# Reading a Designed Interface on the Ribosomal Protein eS24

What does the target look like? It is the small ribosomal subunit protein eS24 from Euryarchaeota, shown here as one chain.

Target sequence: MELEIINERDNPLFNRKELNVKIIHDGGTPKISEIRDKLSALKSFKMDSFVVRSIETGYGKAESIGKVFVYADPKNMMKIEQQYILKRNGLIEEKKEEN

What does the binder look like at the outset? It is a small helical protein of 85 residues.

Starting binder sequence: GGNEMYSKKEIERIRRAAFRAVDNMPLEEDDKRELRRFIDRHLKILERNSRKESIKKLREKMKESPVAFQAALLIMKAIKELEAQ

## The site on the target

Which part of the target matters here? The strands present basic residues, R9, R16, R53 and K67, with N11, E18 and F69 among them. A neighboring loop carries L13 and F14. Beside these lie K79 and I80 on a helix, then E81 and Q82 in a loop.

How are the answers known? Every structure and every verdict below comes from a computer model; nothing has been measured in a lab.

## Helix 2 and the loop before it

Should I expect L27->F together with D31->A to boost binding? L27 sits in the binder loop before helix 2, and D31 lies near the start of that helix. The starting design, which is the first current lead, has no reliable predicted placement on the target, so their contacts are unknown.

Result: No, expect a decline. This variant has no reliable placement either, so the contacts can't explain the prediction, and neither mutation can be singled out. The starting design remains the current lead.

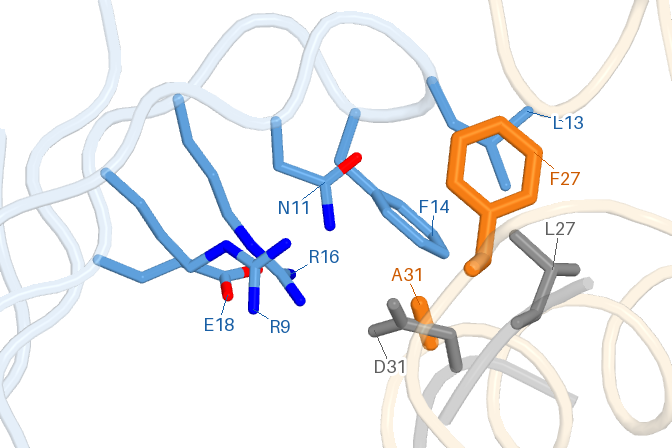
Close-up of L27->F and D31->A, with the old side chains in gray, the new ones in orange and target residues R9, N11, L13, F14, R16 and E18 in blue. Only one of the repeated predictions is pictured each time, with dashes for its possible hydrogen bonds; some don't hold up in repeat predictions, and the text doesn't count them.

Is this binder a worse binder after E34->D and R37->Y than the current lead is? Both residues are on binder helix 2, about one turn apart. What they touch beforehand is again unknown.

Result: No, it is predicted to bind far better, and it becomes the current lead. A confident pose now appears. D34 forms salt bridges with target R16 and R53 and touches F14, while Y37 lies against I80, E81 and Q82. An acid facing two arginines is a sensible match, but the two mutations arrive together and share the credit.

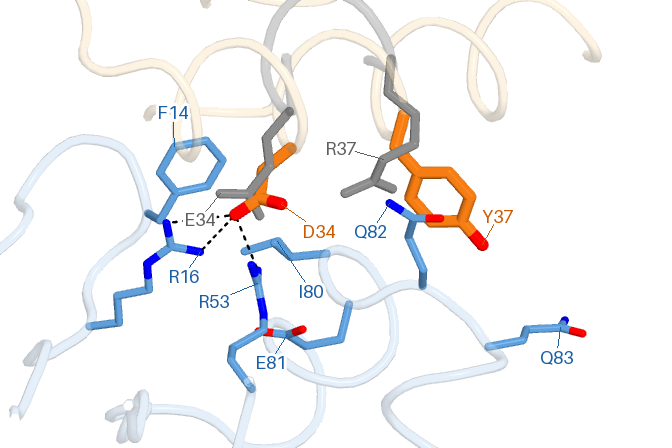
Close-up of E34->D and R37->Y beside target residues F14, R16, R53, I80, E81, Q82 and Q83.

If L27->T were made, would you call the result a stronger or weaker binder? In the current lead, L27 rests against target L13, one greasy side chain on another.

Result: Weaker, by prediction. T27 keeps no lasting contact with the target. Elsewhere, E28 gains contact with R9, but Y37 loses E81 and E64 loses its salt bridge with K79. Threonine is smaller and more polar than leucine, which probably makes it a poorer partner for L13. The current lead stays.

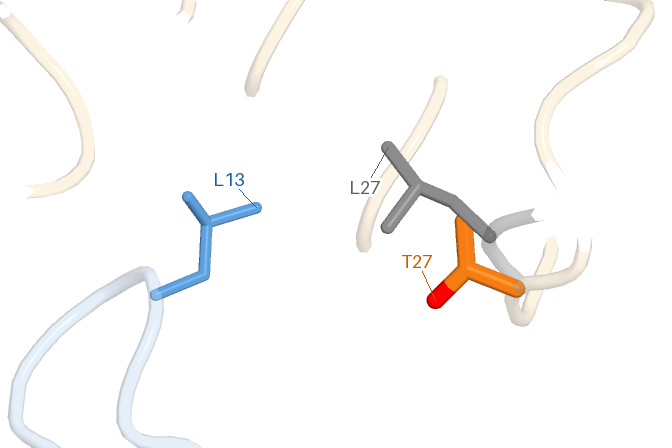
Close-up of L27->T beside target residue L13.

If we introduced L27->W, should we expect the binder to improve? The starting point is the same: L27 against target L13.

Result: No, expect a steep decline. The model no longer finds a dependable pose, so there are no new contacts to read. Tryptophan is greasy but much bulkier than leucine, and perhaps there is no room for it here. The current lead stays.

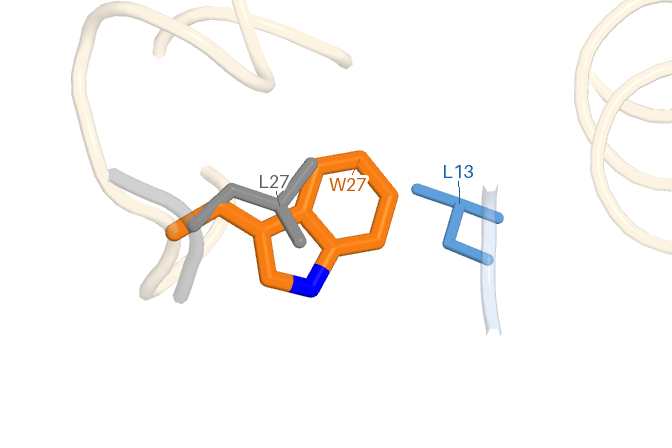
Close-up of L27->W beside target residue L13.

Should I expect R41->M to boost binding? R41 is further along binder helix 2. Its side chain hydrogen-bonds to the target backbone at M78 and K79, and it also lies along K79.

Result: No, expect a decline. M41 makes only marginal contact with K79, and Y37 loses its contact with E81. Methionine's side chain can't replace arginine's hydrogen bonds, which likely accounts for some of the loss. The current lead stays.

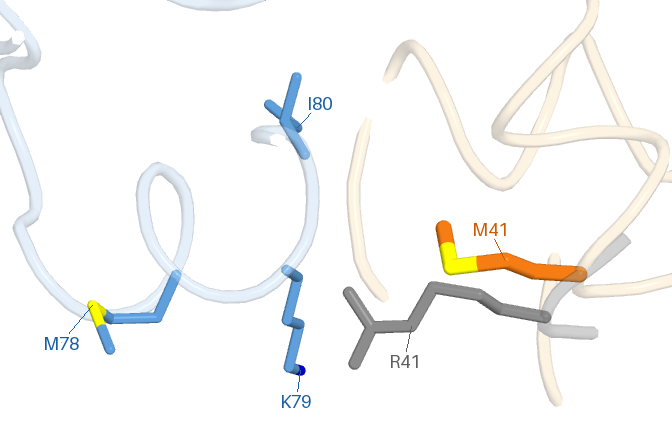
Close-up of R41->M beside target residues M78, K79 and I80.

Is this binder a worse binder after F38->V than the current lead is? F38, on binder helix 2, touches target K79 and I80.

Result: No, it is predicted to bind far better, and it becomes the current lead. V38 still meets I80 but gives up K79, so a contact count would not foretell the gain. One possibility is that the smaller side chain fits more comfortably against I80.

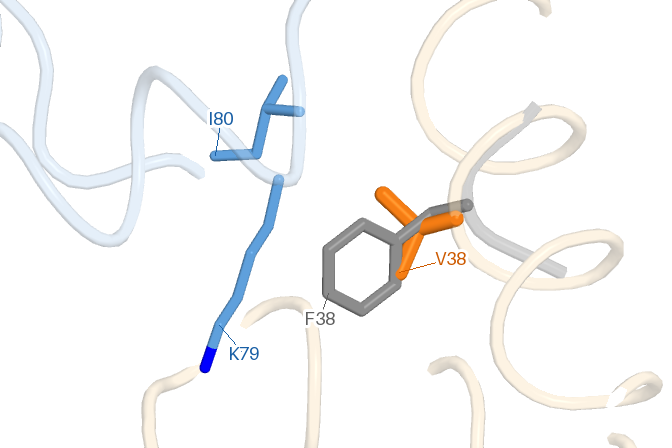
Close-up of F38->V beside target residues K79 and I80.

## The binder's loops and the start of helix 2

If E28->D and E64->L were made, would you call the result a stronger or weaker binder? E28, in the loop before helix 2, has only a glancing contact with target R9. E64, on binder helix 3, forms a salt bridge with K79.

Result: Neither; the prediction is comparable to before. D28 gains a salt bridge with R9 but also sits near the like-charged E18, and L64 has no stable target contact. A charge pair gained and another lost may roughly cancel, though the two effects can't be separated. The current lead stays.

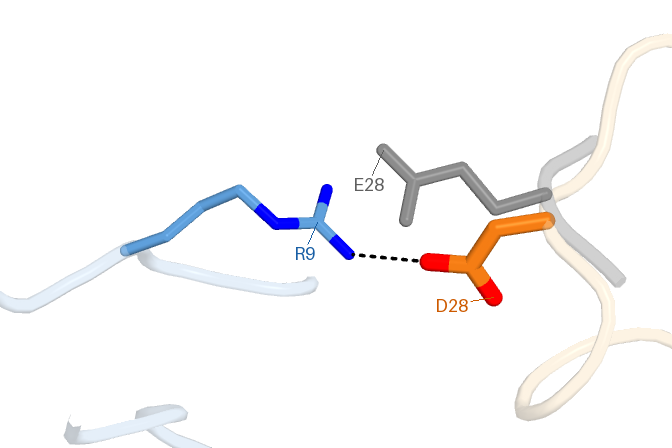
Close-up of E28->D beside target residue R9.

If we introduced S65->P, should we expect the binder to improve? S65 lies in the loop after binder helix 3 and only grazes target N76.

Result: No, expect a decline. P65 has no steady contact with the target, and nearby E64 loses its salt bridge with K79. Proline is more rigid than serine, so it may shift the loop, but these small contact changes don't fully explain the drop. The current lead stays.

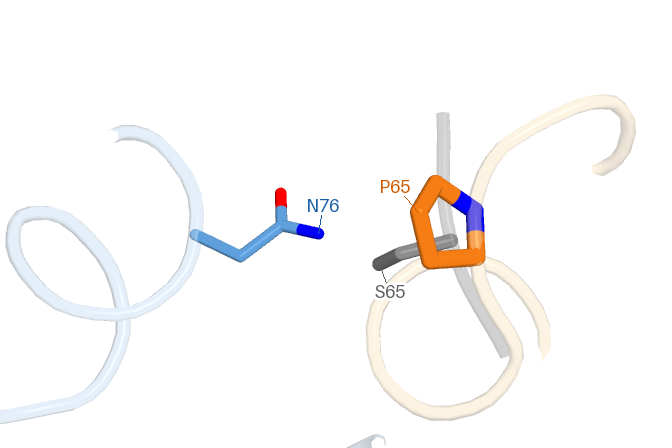
Close-up of S65->P beside target residue N76.

Should I expect D30->E to boost binding? D30 is at the start of binder helix 2 and forms a salt bridge with target K67.

Result: Yes, a boost is likely, and this variant becomes the current lead. E30 keeps the salt bridge with K67, adds one with R53 and touches F69. Glutamate carries the same charge as aspartate on a longer side chain, and that extra reach plausibly lets it serve both basic residues.

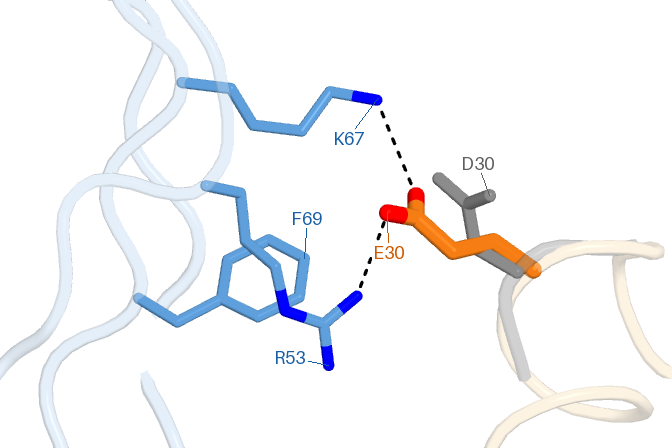
Close-up of D30->E beside target residues R53, K67 and F69.

## Around L13 and F14

Is this binder a worse binder after D31->Y and V67->A than the current lead is? D31, on binder helix 2, forms salt bridges with target R9 and R16, hydrogen-bonds to N11 and touches F14, despite having E18's like charge close by. V67, on binder helix 4, pairs backbone to backbone with L13 and touches L13, F14 and I80.

Result: Yes, it is predicted to bind worse. Y31 touches N11, F14 and E18, with a hydrogen bond to E18, but has no charge to offer the arginines. A67 keeps the backbone bond, L13 and F14, yet loses I80. E28 gains a salt bridge with R9, and P66 gains contact with N15. The lost charge pairs probably matter, though the V67 change may contribute too. The current lead stays.

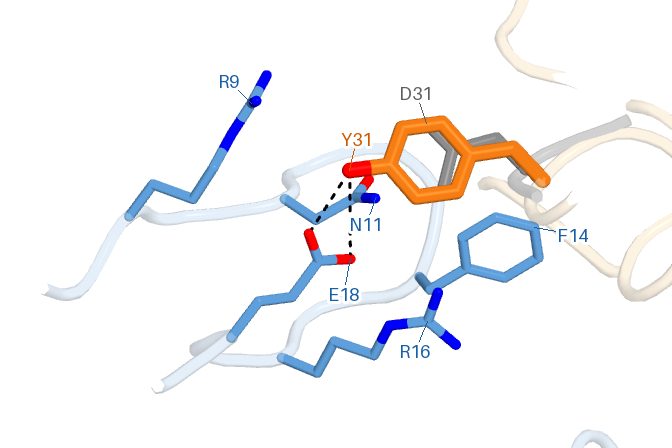
Close-up of D31->Y beside target residues R9, N11, F14, R16 and E18.

If V67->L were made, would you call the result a stronger or weaker binder? Here V67 changes alone, starting from the same contacts with L13, F14 and I80 and the same backbone bond.

Result: Much weaker, by prediction. L67 still touches all three residues, but the backbone hydrogen bond with L13 is gone, and P66 no longer meets L13. Leucine is larger than valine, so it may push this close-fitting stretch away. The current lead stays.

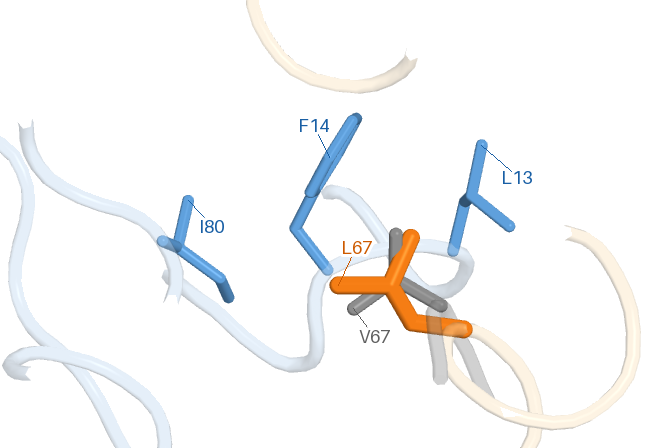
Close-up of V67->L beside target residues L13, F14 and I80.

## Helix 2 against the arginines and I80

If we introduced Y37->F and E64->I, should we expect the binder to improve? Y37, on binder helix 2, touches target I80, E81 and Q82. E64, on helix 3, pairs with K79.

Result: No, expect a decline. F37 keeps I80 and Q82 but loses E81, and I64 merely grazes N76. Phenylalanine lacks tyrosine's polar hydroxyl, which may suit the mixed surroundings less well, but the pair of mutations leaves the cause unsettled. The current lead stays.

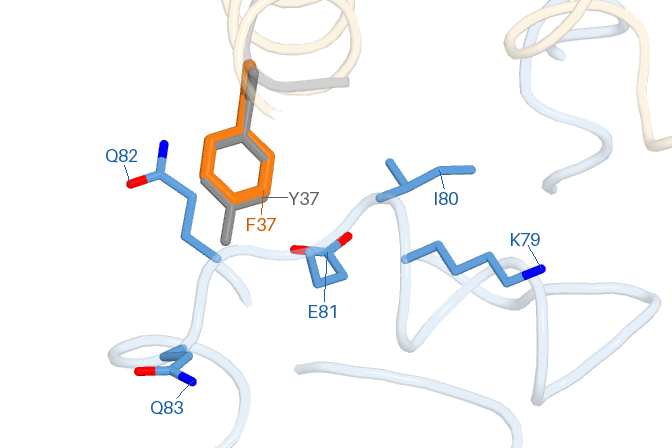
Close-up of Y37->F beside target residues K79, I80, E81, Q82 and Q83.

Should I expect D34->W to boost binding? D34, on binder helix 2, touches target F14 and forms salt bridges with R16 and R53.

Result: No, expect a large decline. The model finds no trustworthy pose, so the new contacts can't be described. Tryptophan brings bulk and no negative charge to a spot facing two arginines, a likely mismatch. The current lead stays.

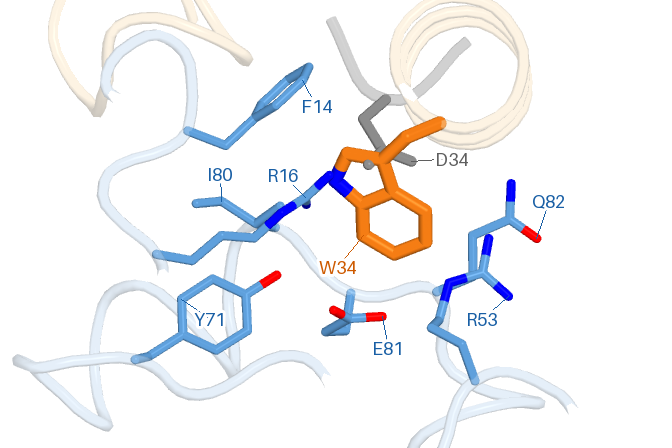
Close-up of D34->W beside target residues F14, R16, R53, Y71, I80, E81 and Q82.

Is this binder a worse binder after D34->N than the current lead is? Asparagine is close to aspartate in size but carries no charge.

Result: Yes, it is predicted to bind far worse. N34 touches F14 and I80 and hydrogen-bonds to R16, but both salt bridges are gone. D31 also loses its salt bridge with R9, and R41 its hydrogen bond to the backbone of K79, while P66 gains N15. With size nearly unchanged, the missing charge is the likeliest cause. The current lead stays.

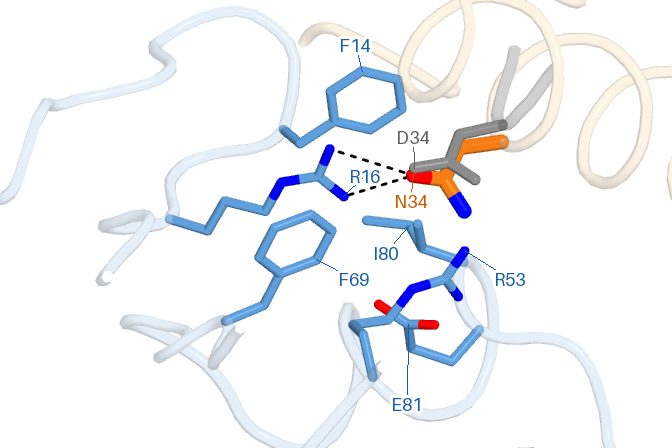
Close-up of D34->N beside target residues F14, R16, R53, F69, I80 and E81.

If D34->E were made, would you call the result a stronger or weaker binder? This time the charge stays and the side chain grows longer.

Result: Much weaker, by prediction. E34 keeps F14 and both salt bridges, so its own contacts don't explain the fall. Around it, E30 loses F69, and Y37 and V38 both lose I80. The longer side chain may nudge the helix out of its best position. The current lead stays.

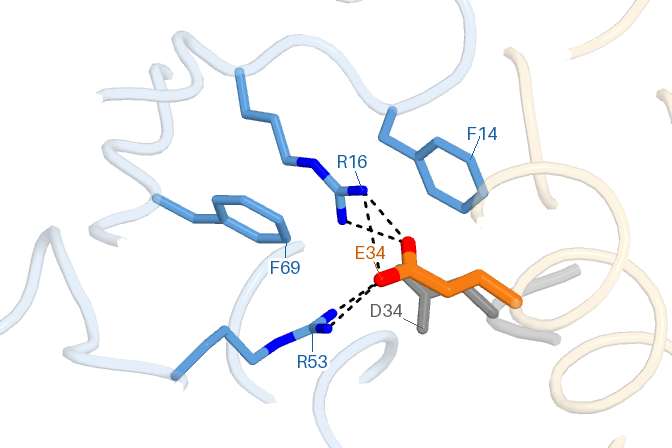
Close-up of D34->E beside target residues F14, R16, R53 and F69.

## Helix 3

If we introduced K52->A, should we expect the binder to improve? K52 is on binder helix 3 and has no steady contact with the target.

Result: No, expect no meaningful change. A52 has no steady contact either, which fits a position outside the interface. The current lead stays.

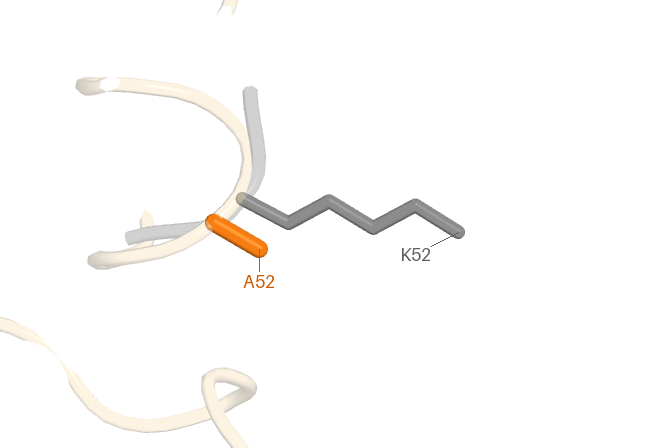
Close-up of K52->A, with no target residue close enough to be drawn.

Which design is the best overall? It is the one carrying E34->D, R37->Y, F38->V and D30->E, predicted to bind far better than the starting design and with a confident pose.

Final binder sequence: GGNEMYSKKEIERIRRAAFRAVDNMPLEEEDKRDLRYVIDRHLKILERNSRKESIKKLREKMKESPVAFQAALLIMKAIKELEAQ

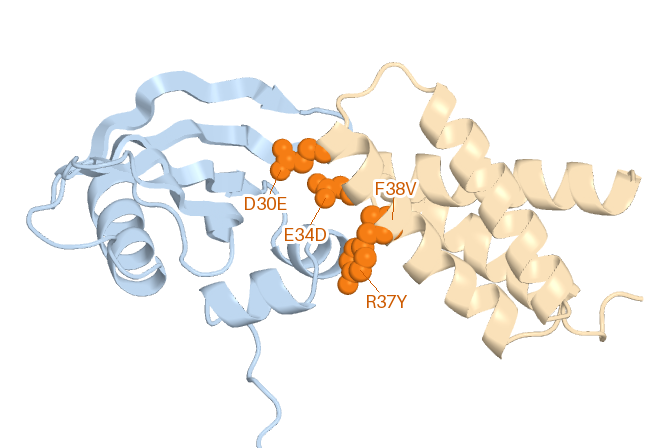
The whole final complex, with the target in pale blue, the binder in pale orange and the side chains that differ from the start as orange spheres.

## What this target wants from a binder

Where should negative charge go? The predictions favor acids on binder helix 2 facing the target's basic strands: E30 for R53 and K67, D31 for R9 and R16, and D34 for R16 and R53. Length matters as well as charge. Position 30 favors glutamate, while position 34 favors aspartate over glutamate, asparagine and tryptophan. The case for D31 is less certain, because its replacements were always paired with other mutations.

Where do greasy side chains belong? The predictions favor medium-sized ones: L27 against L13, V38 against I80, and V67 against L13, F14 and I80. Threonine or tryptophan at 27, and leucine at 67, are best avoided.

What about the edge near K79? R41 is favored for its hydrogen bonding to the target backbone, and Y37 looks useful beside I80, E81 and Q82, though it was never tested alone. The E64 salt bridge with K79 seems less critical, since losing it alongside E28->D costs little. Proline at 65 is disfavored, and K52 appears free to vary, at least to alanine.